Design review of a minibinder against a bacterial MPN domain-containing protein

The surface covered by the binder centered on two target helices, which offered hydrophobic side chains bordered by lysine and arginine. It extended onto the adjoining loops and the target's N-terminal segment. The binder was a 63-residue miniprotein with three helices. All structures and binding outcomes described here came from computational prediction, not from measurement.

Target sequence: MPRRREHSPYQLPLELGRPAHEPTSVYRALLENLATPQETSRFVRVVPEEVVVRSPADAAAHLLRRIFTPLEQLDQEELWVLLFSTRQRLTHEVLLYRGTLDSVPIRPAEAFKEAVRVNAAAILLAHNHPSGDPAPSSQDVQLTEVVGQAGRLLSIPLLDHLVIGHGRWVSLREQGLALKGR

Starting binder sequence: MSKYEEVKKKAKELSDEELDLLFNEIDIFMFYNGPDEDGDEDEKKEFEEKLFEFVMEFFKKYL

Co-folded model of the target and the binder:
Amino acid sequence: MPRRREHSPYQLPLELGRPAHEPTSVYRALLENLATPQETSRFVRVVPEEVVVRSPADAAAHLLRRIFTPLEQLDQEELWVLLFSTRQRLTHEVLLYRGTLDSVPIRPAEAFKEAVRVNAAAILLAHNHPSGDPAPSSQDVQLTEVVGQAGRLLSIPLLDHLVIGHGRWVSLREQGLALKGR
Amino acid sequence: MSKYEEVKKKAKELSDEELDLLFNEIDIFMFYNGPDEDGDEDEKKEFEEKLFEFVMEFFKKYL
């Protein structure tokens, strides 16, 4: 019989143990999936033209033209990762998740799987709000901080997180809501 | 900086299954050991060093 748990991703490292205190609110959304395997089915798309992103406005324009279009017809939240070969040159678009972000745990470090494979220099997160209101939720802020921490470890910085509404968007970095001091 | 580039290089050497495992382990580690939302820069730096050491131990097991 094969040994099913010898390489289980859902077994906690014994040497670290569990902390004695409650988990921080930044990581609370991960609690429900601590031991549950999650099959990730990624949609990865190469950007076929040279796209240079120098600002959140450049990123938002690209997202509205190519990803969140037609925007008013999107009825679910979609979380996308933009991959950059330099700090400014966009090369790949990755659909990480579709559905309600509040109700399905996102595994923040998995945002980097494709970035590692293509040797990306940086990433950017983006998602839409079907309501049209781009105001970030507390979960959006928490996700951004956790992904930012994983990015520092992997030397693939998270440049920003954009929330796309109808005719409006918010940059969490520009609003001072996340990635402070980065 | 060069030590984090080493992490990136080693992660590229993993199989797809090992990389999925690494990311799950990172997420679990961050869940249990992550700094408080209002933690100061010293707490954040200490956490980053612990995470680095944890990931290097992962690489010793799988590479």
């Amino acid at each position: 019989m094969p040994r099913r748990r010898e390489h289980s991703p859902y077994q906690l490292p014994l040497e670290l143990g569990r902390p004695a205190h409650e988990p921080t609110s930044v990581y609370r959304a991960l609690l429900e999936n601590l031991a549950t395997p999650q099959e990730t089915s990624r949609f990865v798309r190469v950007v076929p033209e040279e796209v240079v992103v120098r600002s959140p406005a450049d990123a938002a324009a690209h997202l509205l033209r190519r990803i969140f279009t037609p925007l008013e017809q999107l009825d679910q939240e979609e979380l996308w990762v933009l991959l950059f070969s330099t700090r400014q040159r966009l090369t790949h678009e990755v659909l990480l998740y579709r559905g309600t972000l509040d109700s399905v745990p996102i595994r923040p470090a998995e945002a980097f799987k494709e970035a590692v494979r293509v040797n990306a220099a940086a990433i950017l997160l983006a998602h839409n709000h079907p309501s049209g209101d781009p105001a970030p939720s507390s979960q959006d802020v928490q996700l951004t901080e956790v992904v930012g921490q994983a990015g520092r470890l992997l030397s693939i910085p998270l440049l920003d997180h954009l929330v796309i509404g109808h005719g409006r968007w918010v940059s969490l970095r520009e609003q001072g809501l996340a990635l402070k001091g980065r | 900086m060069s030590k984090y580039e080493e992490v990136k290089k080693k992660a590229k050497e993993l199989s797809d299954e090992e990389l999925d495992l690494l990311f799950n382990e990172i997420d679990i580690f961050m869940f249990y050991n992550g700094p408080d939302e209002d933690g100061d820069e010293d707490e954040k730096k200490e956490f980053e060093e612990k995470l680095f050491e944890f990931v290097m131990e992962f690489f010793k097991k799988y590479l």

In the starting model, the binder's second helix laid Phe23 against target Ala109, Glu110, Phe112, Lys113 and Leu154, while all three helices touched target Leu153. Each mutant was compared with the reference, meaning the best design up to that point. Every edit names a binder residue.

The p.Tyr32Trp mutant ranked far worse than the starting design. Binder Tyr32, on the second helix, had rested against target Arg18 and Pro19. With tryptophan there, the complex could not be modelled reliably. The larger indole may have been hard to accommodate beside this loop, although no dependable structure was available to show it.

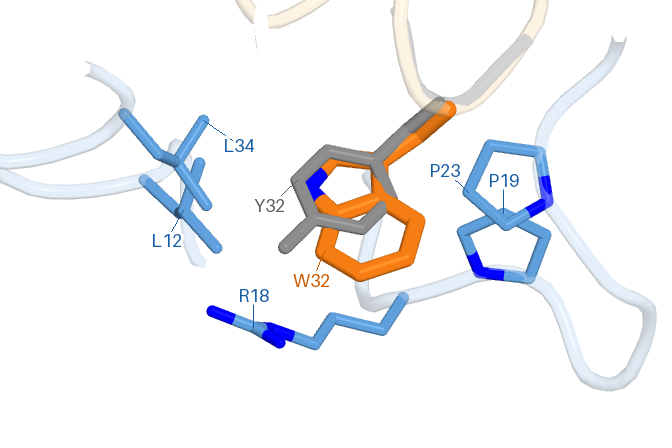
The p.Tyr32Trp edit is overlaid on the earlier pose near target Arg18, Pro19 and Pro23, with the old side chain gray, the new one orange and target residues blue. The close-ups each come from a single predicted structure, whose polar contacts are dashed; the text goes by what most predictions agree on, which may be fewer bonds.

The p.Lys12Gln/p.Glu48Ser mutant outperformed the reference in silico by a wide margin. On the first helix, binder Lys12 had only grazed target Val116, Arg117 and Asn119. Gln12 packed against Val116 and hydrogen-bonded to both its backbone and Asn119. A neutral amide can donate and accept hydrogen bonds, and it plausibly suited a site beside arginine better than a positive charge did. On the third helix, Ser48 gave up the glutamate's packing and salt bridge with target Arg152. The pose shifted, and binder Asp20 stopped packing on target Lys113. Neither edit was tested alone, so both were carried forward with the credit undivided.

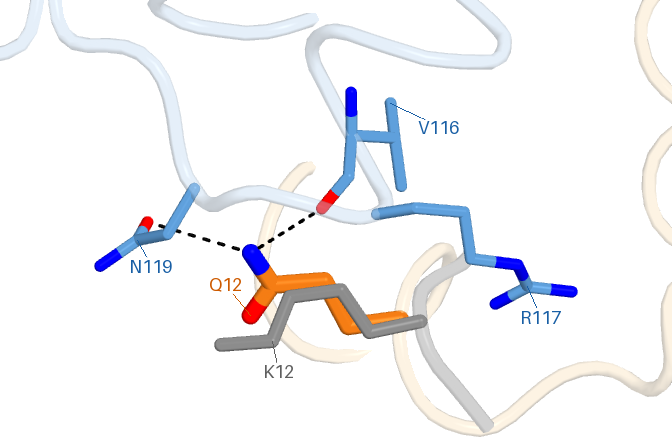
The p.Lys12Gln edit is shown with target Val116, Arg117 and Asn119.

With p.Asn24Tyr, the design ranked better. In the reference, binder Asn24 on the second helix had made only marginal contact with target Leu34 and Arg107. The tyrosine packed on Leu34 as the pose adjusted. Its ring probably gave the leucine a broad nonpolar face that the short amide could not supply. This mutant became the reference.

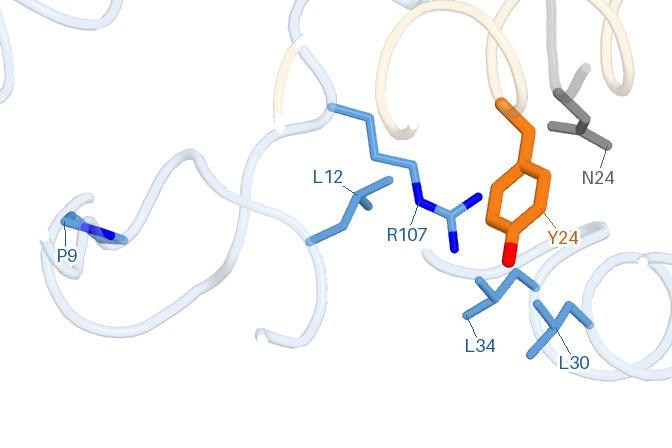
The p.Asn24Tyr edit is shown near target Leu12, Leu34 and Arg107.

Next came p.Tyr32Trp/p.Lys50Arg, which underperformed badly in silico. Binder Tyr32 had by then only brushed target Pro13, Leu14 and Arg18, and Lys50 on the third helix had no lasting contact. The mutant yielded no trustworthy binding mode. Tryptophan at position 32 had already fared poorly alone, making it the likelier cause, though such light contacts did not explain so large a drop.

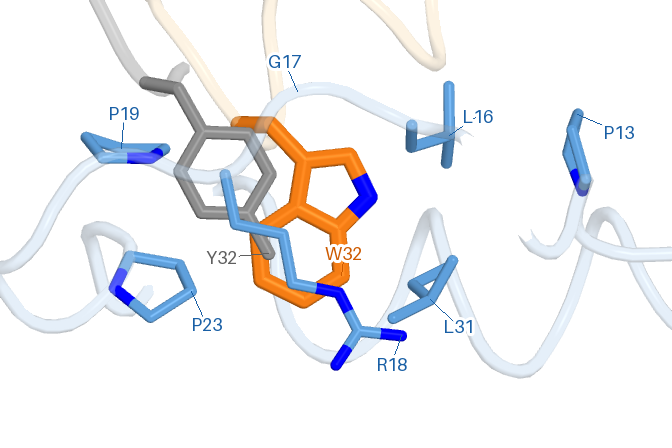
The p.Tyr32Trp edit is shown among target Pro13, Leu16, Arg18 and Pro19.

The p.Glu5Arg/p.Asp27Trp mutant ranked far worse. Binder Glu5, on the first helix, had packed against and hydrogen-bonded to target Ser155, which arginine scarcely reached. Binder Asp27, on the second helix, had lain against target Arg107, Pro108 and Ala109 and hydrogen-bonded to the Ala109 backbone. Tryptophan packed on target Leu34 and Pro108 but lost that bond. In the shifted pose, binder Asp16, Leu19 and Asp20 gained packing on target Lys113, while Phe23 lost target Glu110 and Ile26 lost target Ala109. A carboxylate suits the exposed backbone NH groups at the start of a helix, so removing it may have cost more than the new packing returned.

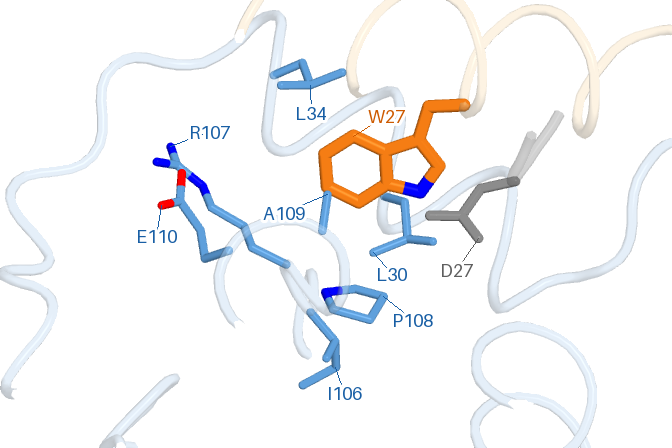
The p.Asp27Trp edit is shown with target Leu34, Arg107, Pro108 and Ala109.

For p.Asp20Gln/p.Gly34Asp, the ranking was essentially unchanged. On the second helix, the salt bridge from binder Asp20 to target Lys113 gave way to a hydrogen bond from Gln20 to target Glu110. In the following loop, Asp34 hydrogen-bonded to target Tyr27, where glycine had made no regular contact. The pose moved, and the polar gains and losses may have balanced. Neither edit was kept.

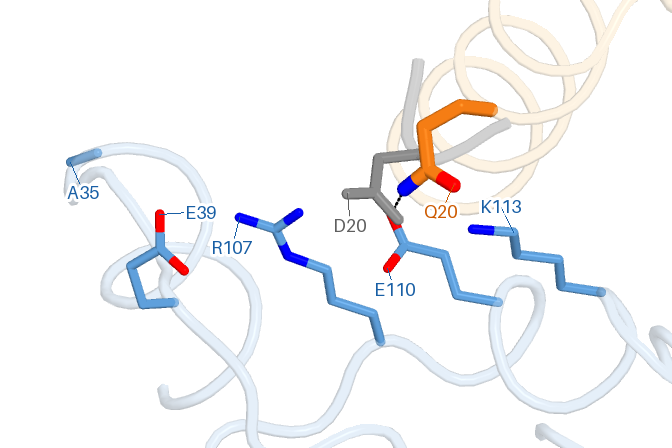
The p.Asp20Gln edit is shown near target Arg107, Glu110 and Lys113.

The p.Lys8Ile/p.Asp36Glu mutant fell far below the reference in silico. Binder Lys8, on the first helix, had packed on target Asn119 and Ile156 and hydrogen-bonded to Asn119 and the Ala120 backbone. Asp36, in a binder loop, had no consistent partner. The mutant could not be placed with confidence. Isoleucine lacks both the reach and the amino group of lysine, which made position 8 the more likely source of the loss.

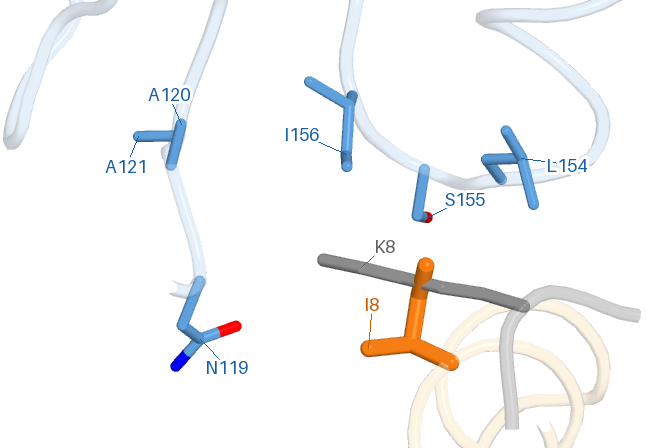
The p.Lys8Ile edit is shown with target Asn119, Ala120 and Ile156.

On its own, p.Leu19Tyr ranked far worse. Binder Leu19, early in the second helix, had packed against target Val116, and its replacement left the docking uncertain. Leucine against valine is a compact aliphatic contact, and a longer, rigid ring with a hydroxyl probably did not fit the same space.

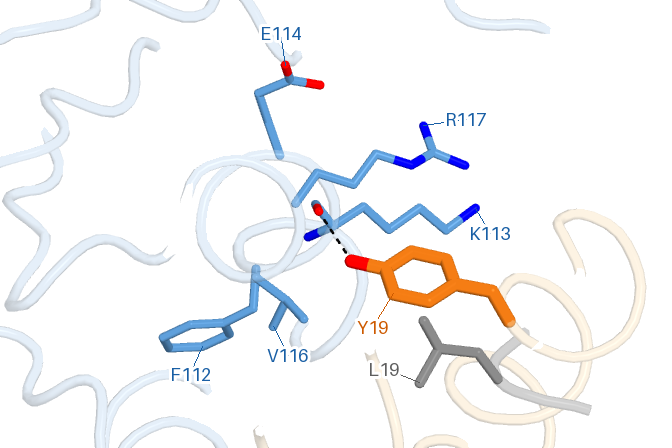
The p.Leu19Tyr edit is shown near target Lys113, Val116 and Arg117.

The p.Phe23Tyr/p.Asp27Phe mutant underperformed heavily in silico. Binder Phe23 had sat at the center of the interface against target Ala109, Glu110, Phe112 and Lys113, with Asp27 one turn away holding the Ala109 backbone. No credible arrangement emerged for the mutant. Tyrosine may have pushed a hydroxyl into a tight site, while phenylalanine, like the earlier tryptophan, could not replace the aspartate's hydrogen bond. Either change could have been responsible.

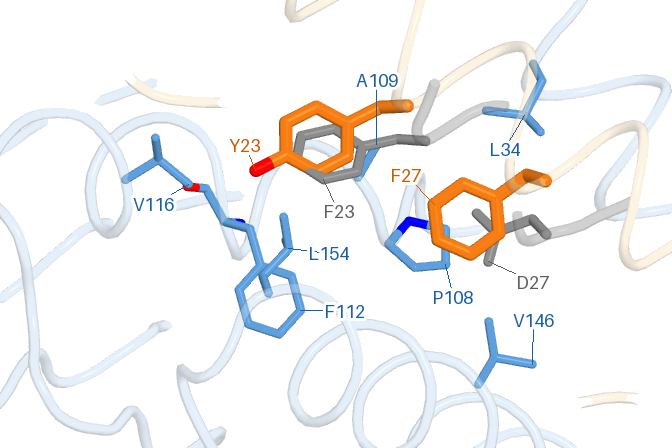
The p.Phe23Tyr/p.Asp27Phe edits are shown with target Pro108, Ala109, Phe112 and Val116.

Combining p.Gln12Glu/p.Tyr24Trp gave a mutant that ranked far worse. Binder Gln12 had hydrogen-bonded to target Asn119 and the Val116 backbone, and Tyr24 had packed on target Leu34. The new complex was too uncertain to inspect. Glutamate keeps the shape of glutamine but cannot donate a hydrogen bond to a backbone carbonyl, and tryptophan may have been too broad beside Leu34. Their effects could not be separated.

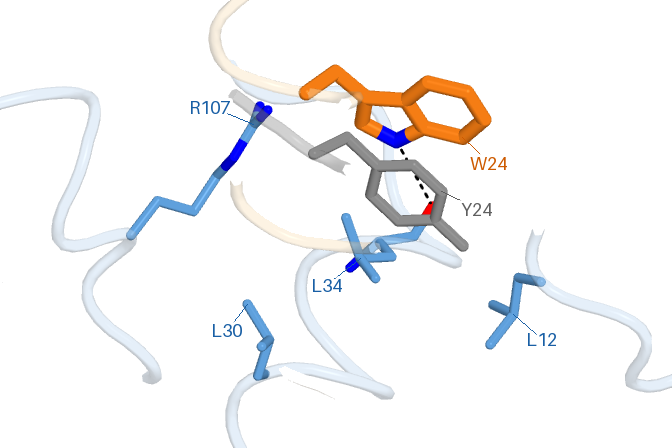
The p.Tyr24Trp edit is shown near target Leu12, Leu30, Leu34 and Arg107.

The single edit p.Tyr4Trp left the design ranking far worse. Near the start of the first helix, binder Tyr4 had packed on target Arg152, Leu153 and Ser155. Tryptophan produced no well-defined complex. The end of this target helix seemed to suit the narrower phenol ring, though either added bulk or the missing hydroxyl could have mattered.

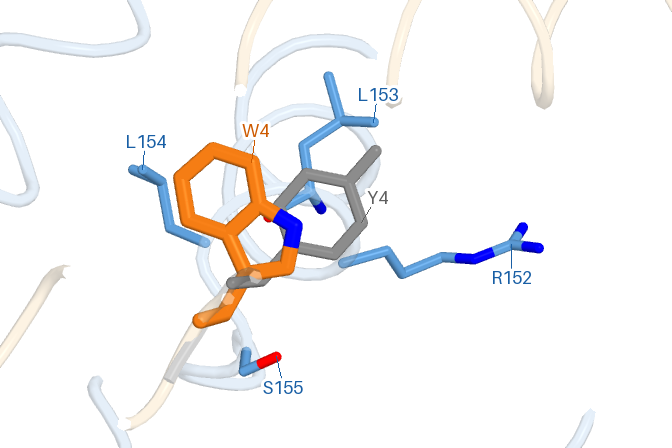
The p.Tyr4Trp edit is shown with target Arg152, Leu153, Leu154 and Ser155.

In silico, p.Tyr32Phe/p.Glu37Asn substantially underperformed the reference. Binder Phe32 packed on target Leu16 in a shifted pose, replacing the tyrosine's faint contacts with target Pro13, Leu14 and Arg18. In the binder loop, Asn37 lost the glutamate's slight touch on target Gln142. These modest changes did not account for the result. Because phenylalanine is smaller than tyrosine, bulk alone could not explain every loss involving position 32.

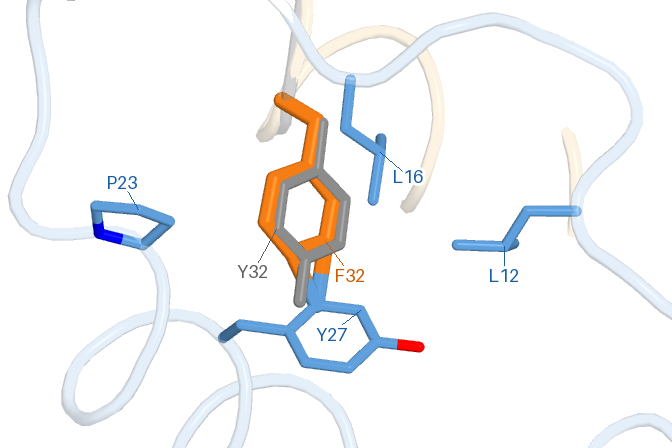
The p.Tyr32Phe edit is shown near target Leu12, Leu16, Pro23 and Tyr27, with the old binder overlaid on the new pose.

The p.Glu5Tyr mutant ranked about level with the reference. Binder Tyr5 only skimmed target Ser155, losing the glutamate's hydrogen bond and packing, while a shift in pose brought binder Met30 against target Gln149. The Ser155 bond therefore appeared dispensable, which pointed toward position 27 in the earlier p.Glu5Arg/p.Asp27Trp loss, without clearing the arginine. The edit was not retained.

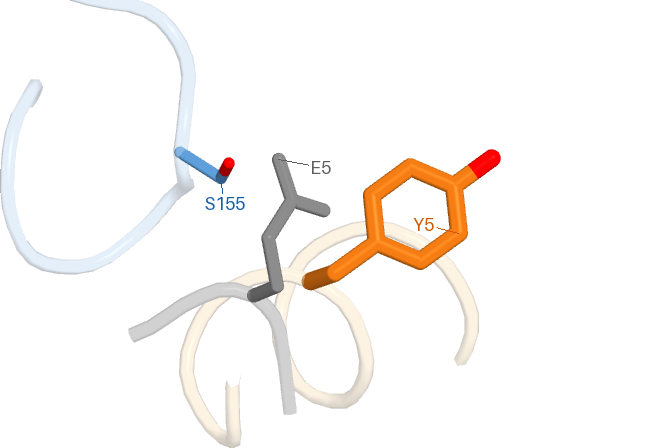
The p.Glu5Tyr edit is shown beside target Ser155.

The p.Lys8Glu/p.Tyr24Phe mutant ranked much worse. Binder Lys8 had bonded to target Asn119 and the Ala120 backbone, and Tyr24 had covered target Leu34. The prediction did not settle on a dependable complex. Phenylalanine kept a ring capable of packing on leucine, whereas glutamate reversed the charge at position 8 and, like isoleucine, removed its hydrogen-bond donor. That implicated the lysine again, though it was never changed alone.

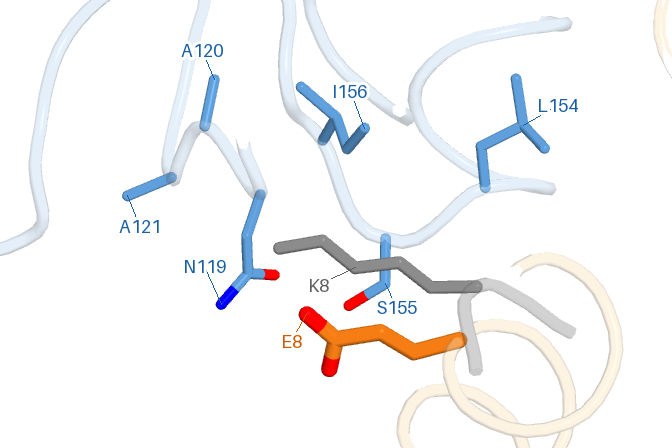
The p.Lys8Glu edit is overlaid on the earlier pose near target Asn119, Ala120 and Ile156.

With p.Phe31Leu/p.Lys44Arg, the design outperformed the reference in silico. Binder Phe31, late in the second helix, had touched the target in the starting model but had no stable contact in the reference. The new leucine packed on target Tyr27 and target Leu31, and binder Met30 gained target Gln149 as the pose shifted. Position 44, on the third helix, had no persistent contact as either lysine or arginine. The smaller, more flexible leucine may have nested more readily against the target helix, although the pair was not separated. Both edits were kept.

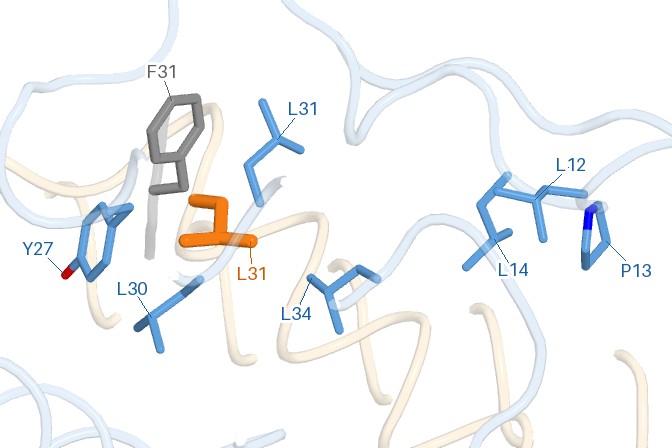
The p.Phe31Leu edit is shown with target Tyr27, Leu30, Leu31 and Leu34.

The best design overall was thus p.Lys12Gln/p.Asn24Tyr/p.Phe31Leu/p.Lys44Arg/p.Glu48Ser. It ranked far better than the starting design, and its interface was predicted with confidence.

Final binder sequence: MSKYEEVKKKAQELSDEELDLLFYEIDIFMLYNGPDEDGDEDERKEFSEKLFEFVMEFFKKYL

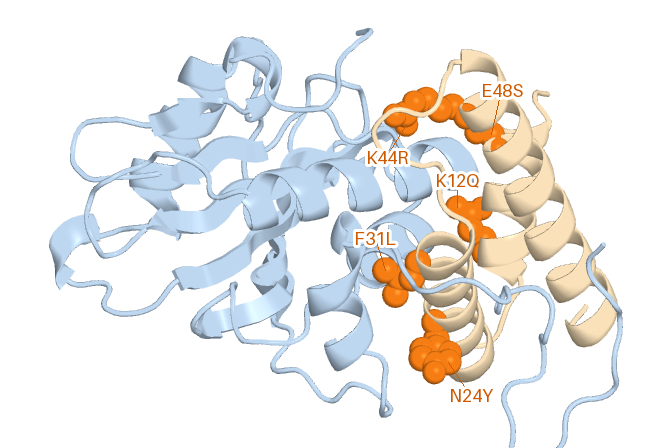
The whole final complex is shown with the target pale blue, the binder pale orange and the side chains that differ from the start as orange spheres.

Taken together, the predictions favored a closely fitted hydrophobic center. Binder Phe23 lay against target Ala109 and Phe112, Leu19 met target Val116, and Tyr4, Val7, Ile26, Leu51 and Val55 gathered around target Leu153. Toward the target's N-terminus, they favored tyrosine at binder position 24 against target Leu12 and Leu34, and leucine at 31 against target Tyr27 and Leu31. Tyrosine remained the preferred residue at 32, where it finally packed on target Pro19, Pro23 and Leu31.

Around that center, the favored designs had polar side chains able to bond to the target backbone: binder Lys8 to Ala120, Gln12 to Val116 and Asp27 to Ala109, though the evidence for each came from paired edits. Binder Asp16 and Asp20 complemented target Arg117 and Lys113, but positions 5 and 20 appeared tolerant, and the best design did without the salt bridge from position 48 to target Arg152. The predictions argued most directly against larger aromatics at binder positions 4, 19 and 32, and more tentatively against any replacement that removed the backbone hydrogen bonds made from positions 8, 12 and 27.